# A helical minibinder against a Sphingomonas response regulator

The starting design is a 66-residue minibinder that sets three helices against a response regulator from an unclassified Sphingomonas. The target sequence may represent just one domain of that protein.

Target sequence: MNAIFPEGALNGCRTLIVEDEYFIAVLLERSLQDQGANIVASLGRLSDALEFARSDGFSADAALVDVNLDGEMSFALIDQLISRSVPVILLSGYDKHLLPTRFAALPQLQKPASMPQVIAAVRDAASVSSNRSE

Starting design: SKEEVIEQFKRQKREFNEYFAENPGASPEEKERRFQAILDWFKVNYREVSGDGEEAEEVFSRYFLQ

Backbone model:
Amino acid sequence: MNAIFPEGALNGCRTLIVEDEYFIAVLLERSLQDQGANIVASLGRLSDALEFARSDGFSADAALVDVNLDGEMSFALIDQLISRSVPVILLSGYDKHLLPTRFAALPQLQKPASMPQVIAAVRDAASVSSNRSE
Amino acid sequence: SKEEVIEQFKRQKREFNEYFAENPGASPEEKERRFQAILDWFKVNYREVSGDGEEAEEVFSRYFLQ
């Protein structure tokens, strides 16, 4: 019997959440944790998220990033995460067509999104990042 | 009415956001408790005005992720 089984769809997935609304952030944290994810940070300000993502100790299997953080577009953060080889899932609202073309291949969830859609997107992203052949 | 329940929910969400912005030292347990109270309130009250608990879940998702 192998005891490596995840308890949920995201068991062991180290996930970064960047969302400026505390209520939404809590729901995301709770829902992902219920699926076994390890929330490495939940950050609401672009400056805090950039500092965290630049730290030498930063590591994550996936990042769930709101495109618009309280009126600031998160493009610099997305670039930083890509440079660290962290898969990014974007949460976008009405402004999805304003995304730079360099982000066109990233998974995007248009608000309003259901929690199953969010969970599946994180799972798929983490699967690519892990290169789970090992 | 459905509109009145939705507007009250939006107010509760705003107050939640303001409270924790002003109280960065609040415990994770308090945050979870306050979140659950809002969720429970919405589900009960929207079901009462709509007659459909599954609709309440769908409407909640629409307004929580915006």

The binder covers a target helix running from Tyr22 past Arg30, the preceding Glu21, and a patch from Pro112 to Met115. Target Phe23 lies at the centre, surrounded by binder Phe9, Lys13 and Phe16 from helix 1, Phe35 and Ile38 from helix 2, and Phe60 and Phe64 from helix 3.

All structures and mutation effects described here are inferred from computation rather than measured. Every mutation is in the binder, and each candidate is built on and compared with the current lead, initially the starting design.

## The target helix from Tyr22 to Arg30

Candidate 1 combines p.Phe16Arg, p.Gln36Asn and p.Arg62Lys. Binder Phe16 rests against target Tyr22 and Phe23, binder Gln36 hydrogen-bonds to target Arg30, and binder Arg62 meets target Pro112. Relative to the current lead, the predicted binding outcome is a loss. No reliable bound arrangement emerges. Placing a charge against two aromatic rings is a plausible cause, although the other mutations may contribute.

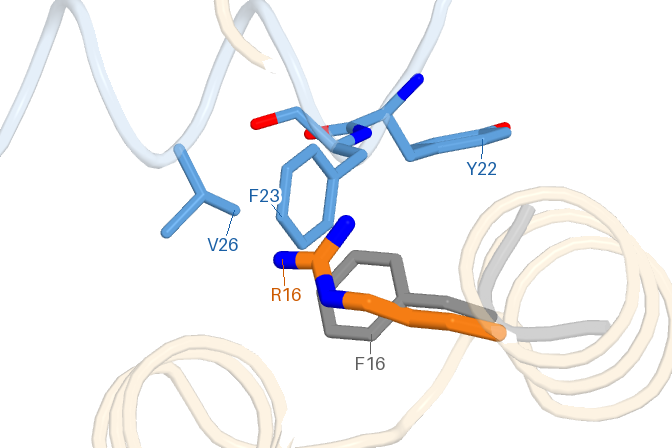
The p.Phe16Arg variant is laid onto the earlier pose near target Tyr22, Phe23 and Val26, with the old side chain gray, the new one orange and target residues blue. Here and below, any dashes link polar atoms that lie close in one sampled model; only those that persist from model to model count as bonds in the text.

Candidate 2 carries p.Pro28Lys, p.Glu32Tyr and p.Ser61Asn. On binder helix 2, Pro28 has no steady partner and Glu32 forms a salt bridge with target Arg30; on helix 3, Ser61 grazes target Ala113 and Ser114. Together the mutations make predicted binding stronger, and all three pass into the new lead. Binder Tyr32 lies against target Val26 and Arg30 and hydrogen-bonds to target Glu29, while the other two positions remain peripheral. A ring that covers nonpolar surface while offering a hydroxyl probably suits this mixed patch, though its effect is not isolated.

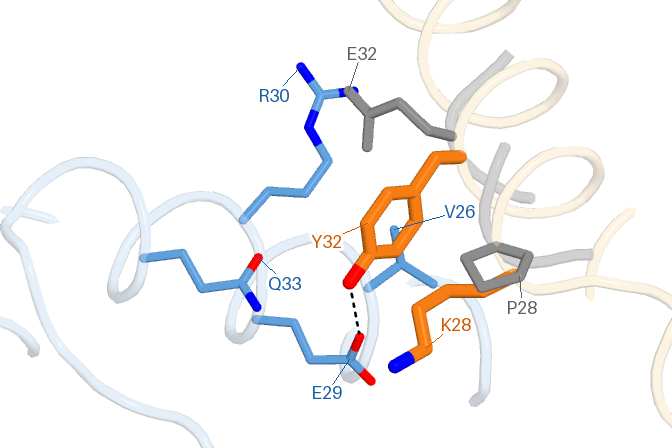
Mutations p.Glu32Tyr and p.Pro28Lys are shown with target Val26, Glu29, Arg30 and Gln33.

Candidate 3 alters helix 1 with p.Gln8Glu, p.Asn17Asp and p.Ala21Ser. Binder Gln8 makes no lasting contact and Ala21 brushes target Tyr22, while binder Asn17 hydrogen-bonds to target Glu21 and the backbone of Tyr22 and Phe23. This binder is predicted to engage the target far less tightly than the current lead does, and its position is uncertain. Aspartate lacks asparagine's hydrogen-bond donor and brings negative charge toward target Glu21, which may explain the loss.

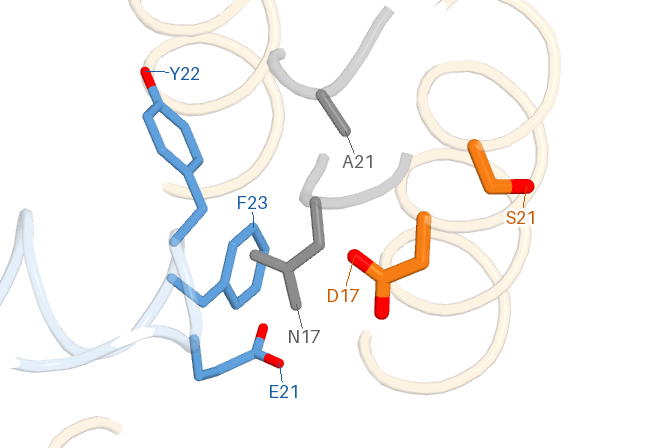
Mutations p.Asn17Asp and p.Ala21Ser appear with target Glu21, Tyr22 and Phe23.

Candidate 4 brings p.Phe20Ile, p.Ala21Phe and p.Tyr32Asp. Binder Phe20 leans on target Tyr22, which binder Ala21 only skims, and binder Tyr32 spans target Val26, Glu29 and Arg30. Swapped into the current lead, these changes severely impair modelled binding. No dependable complex is available to inspect, but losing aromatic cover at both ends of this helical stretch could be responsible.

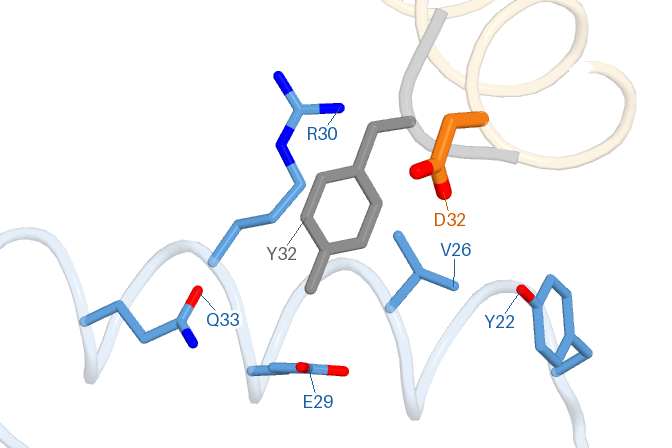
Mutation p.Tyr32Asp is drawn with target Tyr22, Val26, Glu29 and Arg30.

Candidate 5 joins p.Ala21Ser and p.Tyr32Asp, at the sites just described, with p.Glu48Ala, at a helix 2 position without steady target contact. Against the current lead, the computed binding outcome is a loss. Binder Ser21 still skims target Tyr22, Ala48 stays uninvolved, and binder Leu65 gains contact with target Met115. The likely cost comes from binder Asp32, which gives up the ring's contacts and sits near the like charge of target Glu29. The larger loss in candidate 4 therefore suggests additional harm at binder position 20 or 21.

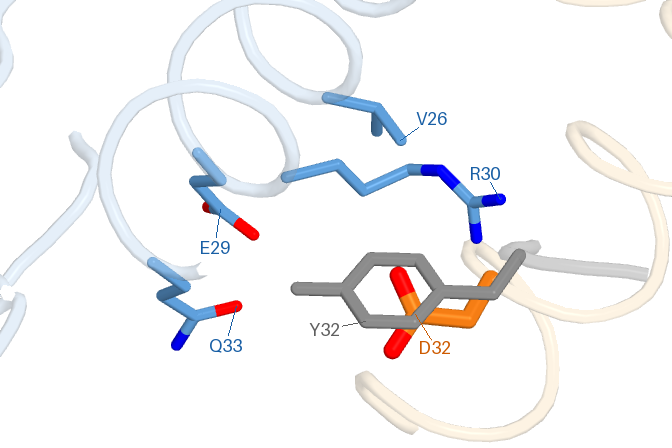
Mutation p.Tyr32Asp is shown with target Val26, Glu29, Arg30 and Gln33.

## Target Phe23 and the Pro112 to Met115 patch

Candidate 6 contains p.Phe9Gln, p.Phe16Ile and p.Phe64Leu. In the current lead, Phe9 touches target Phe23, Phe16 covers target Tyr22, Phe23 and Val26, and Phe64 reaches target Leu27 and Ala113 through Met115. The mutations make predicted binding much weaker, leaving no trustworthy placement. Removing three rings at once may unsettle the cluster around target Phe23, but their shares cannot be separated.

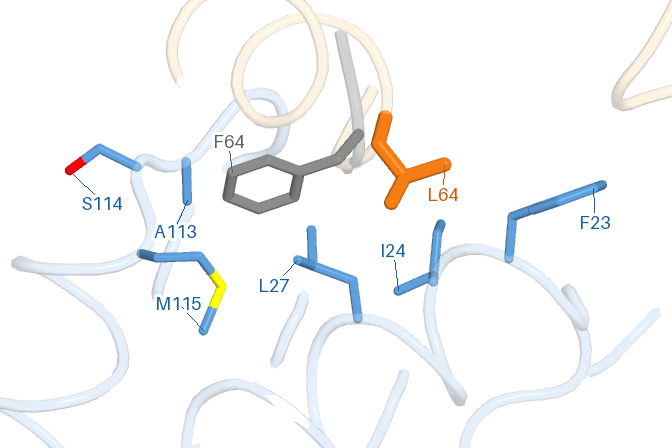
Mutation p.Phe64Leu appears with target Phe23, Ile24, Leu27 and Met115.

Candidate 7 changes the same three residues around target Phe23 and Leu27 through p.Phe9Tyr, p.Phe16Tyr and p.Phe64Tyr. This binder is expected to engage the target about as tightly as the current lead does, and it is not carried forward. Binder Tyr9 and Tyr16 keep their aromatic partners, and Tyr64 adds a hydrogen bond to the backbone of target Ala113. However, binder Lys13 loses its salt bridge to target Glu21, and binder positions 16 and 31 release target Val26. Gains and losses may cancel.

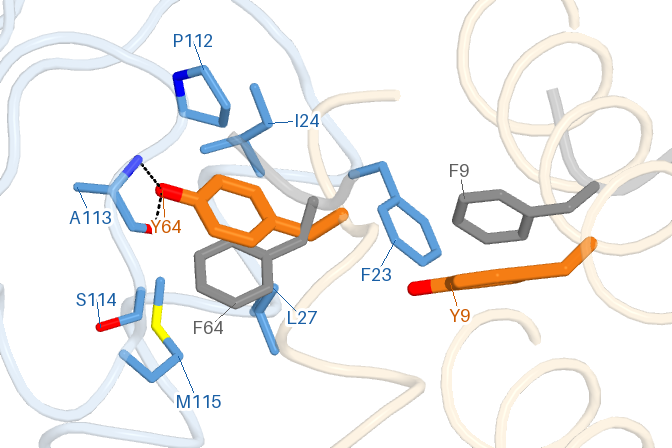
Mutations p.Phe64Tyr and p.Phe9Tyr are drawn with target Phe23, Ile24, Leu27, Ala113 and Met115.

Candidate 8 combines p.Phe9Tyr, beside target Phe23, with p.Arg62Trp and p.Gln66Arg. Binder Arg62 and the terminal Gln66 both graze target Pro112, and Gln66 also brushes target Glu21 and Ile24. Placed in the current lead, the changes leave predicted binding essentially unaltered and are not retained. Binder Tyr9 still meets target Phe23, Trp62 rests on target Ser114, and Arg66 rests on target Pro112. The salt bridge from binder Lys13 again disappears, perhaps offsetting these additions at the rim.

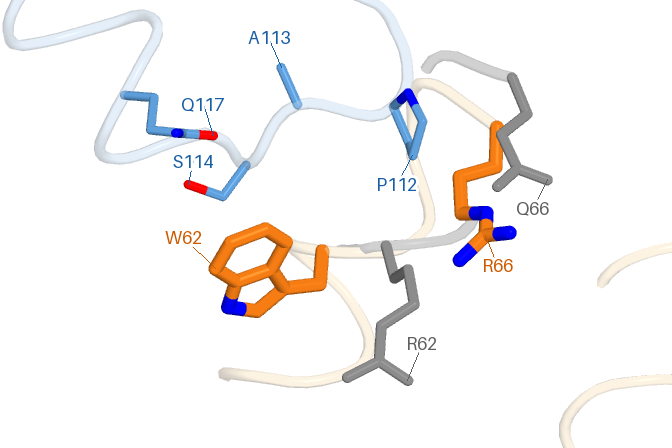
Mutations p.Arg62Trp and p.Gln66Arg are shown with target Pro112, Ala113, Ser114 and Gln117.

## The target's hydrophobic face and its charged flanks

Candidate 9 introduces p.Lys13Ser, p.Phe16Ile and p.Tyr32Ala. Binder Lys13 pairs with target Glu21 and, like binder Phe16, lies against target Phe23; binder Tyr32 covers target Val26 and Arg30. With the current lead as reference, the predicted binding outcome is a large loss. The binder finds no well-defined seat, plausibly because smaller side chains withdraw both charge pairing and surface cover.

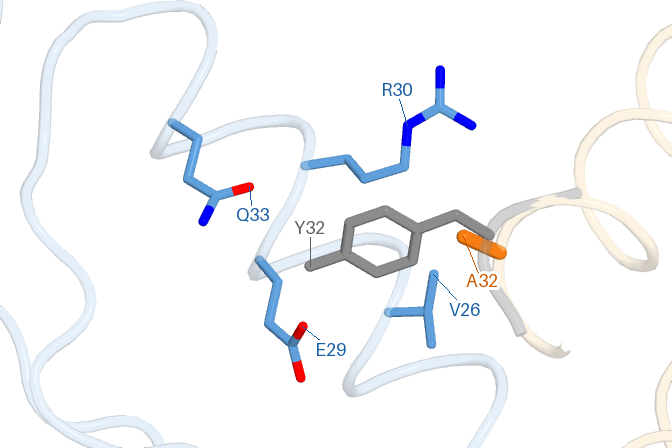
The p.Tyr32Ala variant is overlaid on the earlier pose beside target Val26, Glu29 and Arg30.

Candidate 10 carries p.Phe9Leu, p.Phe35Ile and p.Phe64Arg. Binder Phe35 contacts target Phe23, Val26, Leu27 and Arg30, while binder Phe9 adjoins target Phe23 and binder Phe64 adjoins target Leu27 and Met115. The set makes computed binding far weaker, with no reliable geometry. Branched isoleucine may fill the central site poorly, and arginine may be ill suited to its nonpolar surroundings.

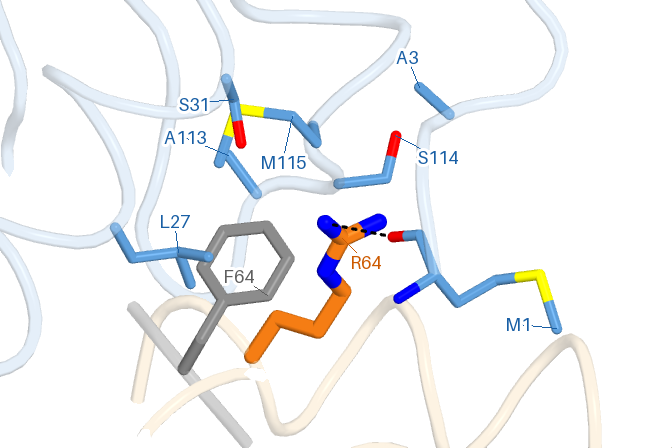
Mutation p.Phe64Arg appears with target Leu27, Ser31, Ala113, Ser114 and Met115.

Candidate 11 applies p.Asn17Asp, p.Tyr32Arg and p.Gln36Tyr to residues that hydrogen-bond to target Glu21, Glu29 and Arg30, respectively. This binder is predicted to hold the target much less tightly than the current lead does. Its contacts cannot be assigned, but the parallel with candidate 3 adds to the suspicion against aspartate at binder position 17.

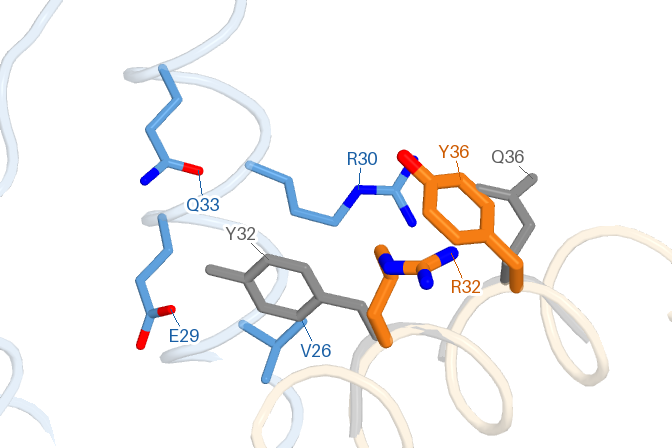
Mutations p.Tyr32Arg and p.Gln36Tyr are laid onto the earlier pose near target Val26, Glu29, Arg30 and Gln33.

Candidate 12 comprises p.Lys13Glu, p.Phe35Leu and p.Asn61Lys. These replace the partner of target Glu21, the central ring over target Phe23 and Leu27, and a light contact with target Ala113. Introduced into the current lead, they sharply impair predicted binding, and no convincing complex results. Repulsion between binder Glu13 and target Glu21 is one reasonable explanation; loss of the broad ring is another.

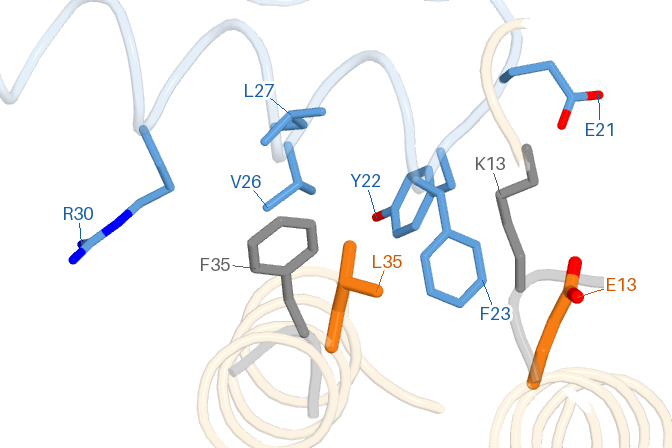
Mutations p.Phe35Leu and p.Lys13Glu are drawn with target Glu21, Phe23, Val26, Leu27 and Arg30.

## Binder helix 3 and its neighbours

Candidate 13 has p.Phe16Leu, p.Asn61Leu and p.Phe64Tyr. Binder Phe16 covers target Tyr22, Phe23 and Val26, while binder Asn61 skims target Ala113 and binder Phe64 lies against it. Compared with the current lead, the modelled binding outcome is a heavy loss, with the placement unresolved. Since candidate 7 tolerates binder Tyr64, the leucines are likelier causes, especially at the more engaged position 16.

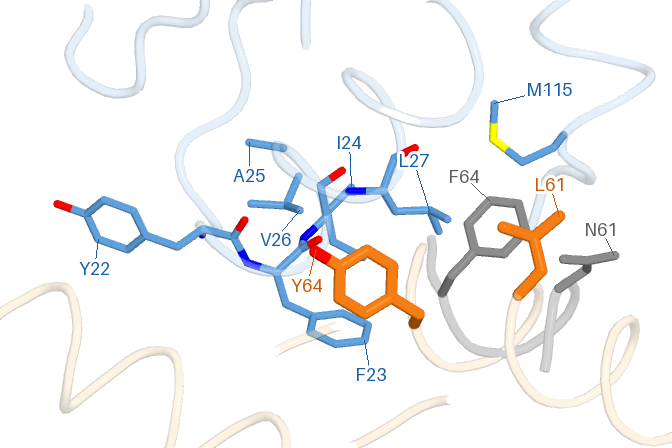
Mutations p.Phe64Tyr and p.Asn61Leu are overlaid on the earlier pose with target Phe23, Ile24, Leu27 and Met115.

Candidate 14 combines p.Lys13Ile, p.Tyr32Ser and p.Asn61Met. The original residues respectively pair with target Glu21, cover target Val26 and Arg30, and graze target Ala113. The mutations make expected binding much weaker, and no clear binding mode remains. Isoleucine cannot form a salt bridge and serine lacks tyrosine's reach, so the cause may resemble that in candidate 9.

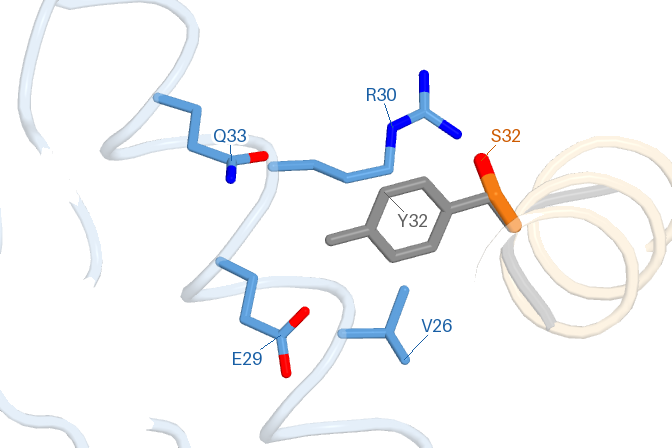
The p.Tyr32Ser variant is set onto the earlier pose beside target Val26, Glu29 and Arg30.

Candidate 15 brings p.Phe9Leu, p.Arg62Met and p.Phe64Gly. Binder Phe9 touches target Phe23, binder Arg62 grazes target Pro112, and binder Phe64 covers target Leu27 and Ala113 through Met115. This binder is predicted to engage the target far more tightly than the current lead does, and it becomes the lead with all three mutations.

The new residues themselves touch little: Leu9 brushes target Phe23, Met62 has no steady partner, and Gly64 skims target Phe23, Ile24 and Leu27. Binder Leu65, however, leaves target Ala113 for target Leu27 and Met115. Removing the neighbouring ring may let it settle onto that hydrophobic surface, although the contacts do not fully explain so large a gain or single out one mutation.

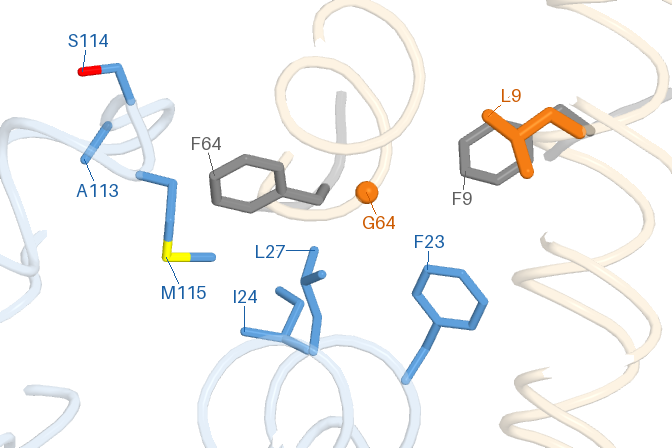
Mutations p.Phe64Gly and p.Phe9Leu appear with target Phe23, Ile24, Leu27, Ala113 and Met115.

## Binder helix 2 along the target helix

Candidate 16 contains p.Asn17Phe, p.Phe35Met and p.Phe60Lys. Binder Asn17 hydrogen-bonds at the start of the target helix, and binder Phe35 and Phe60 both press against target Phe23. Swapped into the current lead, the changes greatly impair computed binding and leave the arrangement uncertain. Each is a possible cause: a phenylalanine side chain cannot supply those hydrogen bonds, methionine lacks a flat face, and lysine brings charge into a nonpolar cluster.

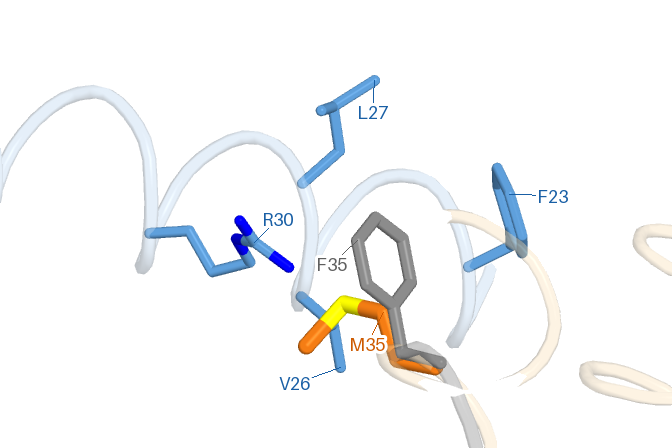
The p.Phe35Met variant is laid onto the earlier pose with target Phe23, Val26, Leu27 and Arg30.

Candidate 17 carries p.Ala21Gly, p.Phe35His and p.Leu39Val. Binder Ala21 and Leu39 lightly touch target Tyr22 and Arg30, respectively, while binder Phe35 spans the central hydrophobic face. Against the current lead, the predicted binding outcome is a large loss, without a dependable structure. Histidine may be too small and polar for this site, and glycine and valine may also destabilize their helices.

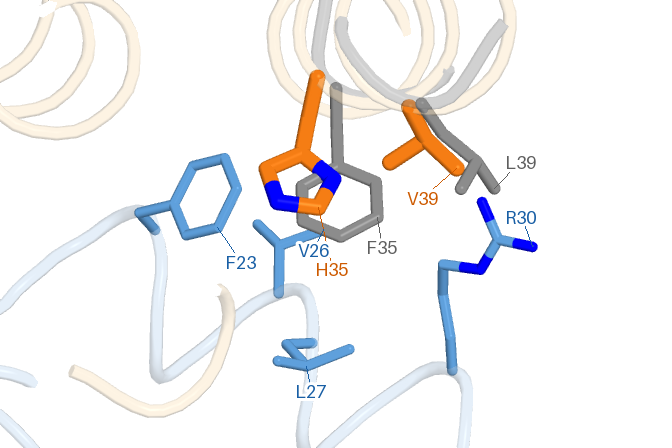
Mutations p.Phe35His and p.Leu39Val are overlaid on the earlier pose near target Phe23, Val26, Leu27 and Arg30.

Candidate 18 introduces p.Phe16Ile, p.Lys31Arg and p.Gln36Thr. Binder Phe16 meets target Tyr22 and Phe23, binder Lys31 lies on target Val26, and binder Gln36 hydrogen-bonds to target Arg30. The mutations make predicted binding weaker. Binder Ile16 keeps both aromatic partners, Arg31 forms a salt bridge with target Glu29, and binder Arg31 and Phe35 gain backbone hydrogen bonds with target Tyr22. Yet binder Thr36 only grazes target Arg30, and binder Asn17 loses its bond to the backbone of target Tyr22. The original hydrogen bonds and ring may be worth more than their replacements.

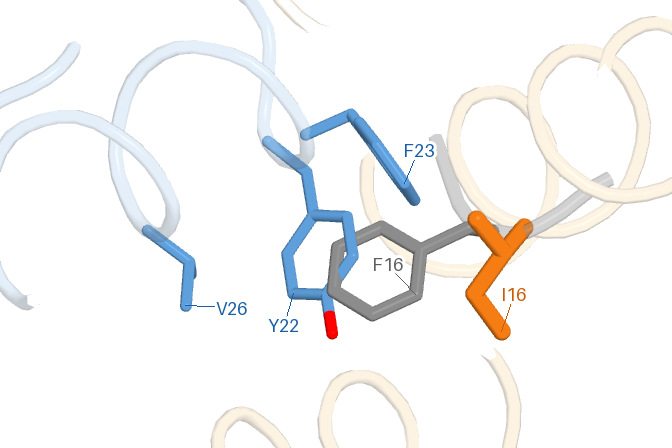
Mutation p.Phe16Ile is shown with target Tyr22, Phe23 and Val26.

## The whole interface

Candidate 15 is the best design overall, with a confidently modelled interface and far stronger predicted binding than the start. It carries p.Pro28Lys, p.Glu32Tyr and p.Ser61Asn from candidate 2, plus p.Phe9Leu, p.Arg62Met and p.Phe64Gly.

Final design: SKEEVIEQLKRQKREFNEYFAENPGASKEEKYRRFQAILDWFKVNYREVSGDGEEAEEVFNMYGLQ

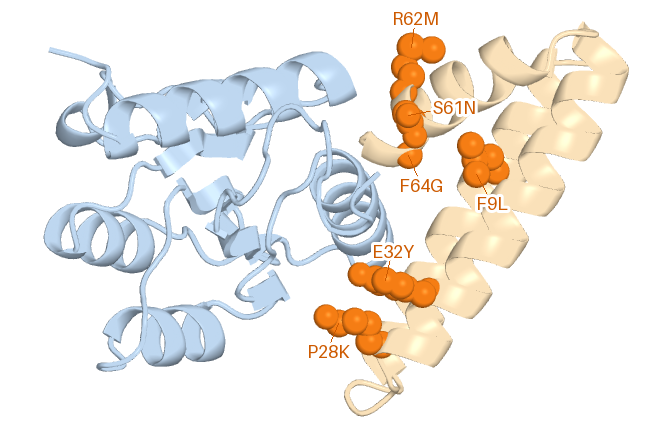
The final complex shows the target in pale blue and the binder in pale orange, with side chains that differ from the start as orange spheres.

Because the mutations come in groups, preferences at individual positions remain inferences. At the centre, the predictions favor hydrophobic cover for target Tyr22, Phe23, Val26 and Leu27. The binder supplies it with phenylalanine at position 35 and an aromatic ring at 16, supported by Phe20, Ile38 and Phe60. Bulk is not needed everywhere: the favored design has glycine at 64, with its Leu65 reaching target Leu27, Leu28 and Met115.

On the flanks, the predictions favor binder Lys13 for a salt bridge to target Glu21, and binder Asn17 for hydrogen bonds to that residue and the adjoining backbone. They also favor binder Tyr32 against target Val26 and Glu29, and binder Gln36 for its reach to target Arg30. They disfavor acidic side chains at binder positions 13, 17 and 32, charges within the hydrophobic cluster, and aliphatic replacements for the rings at 16 and 35.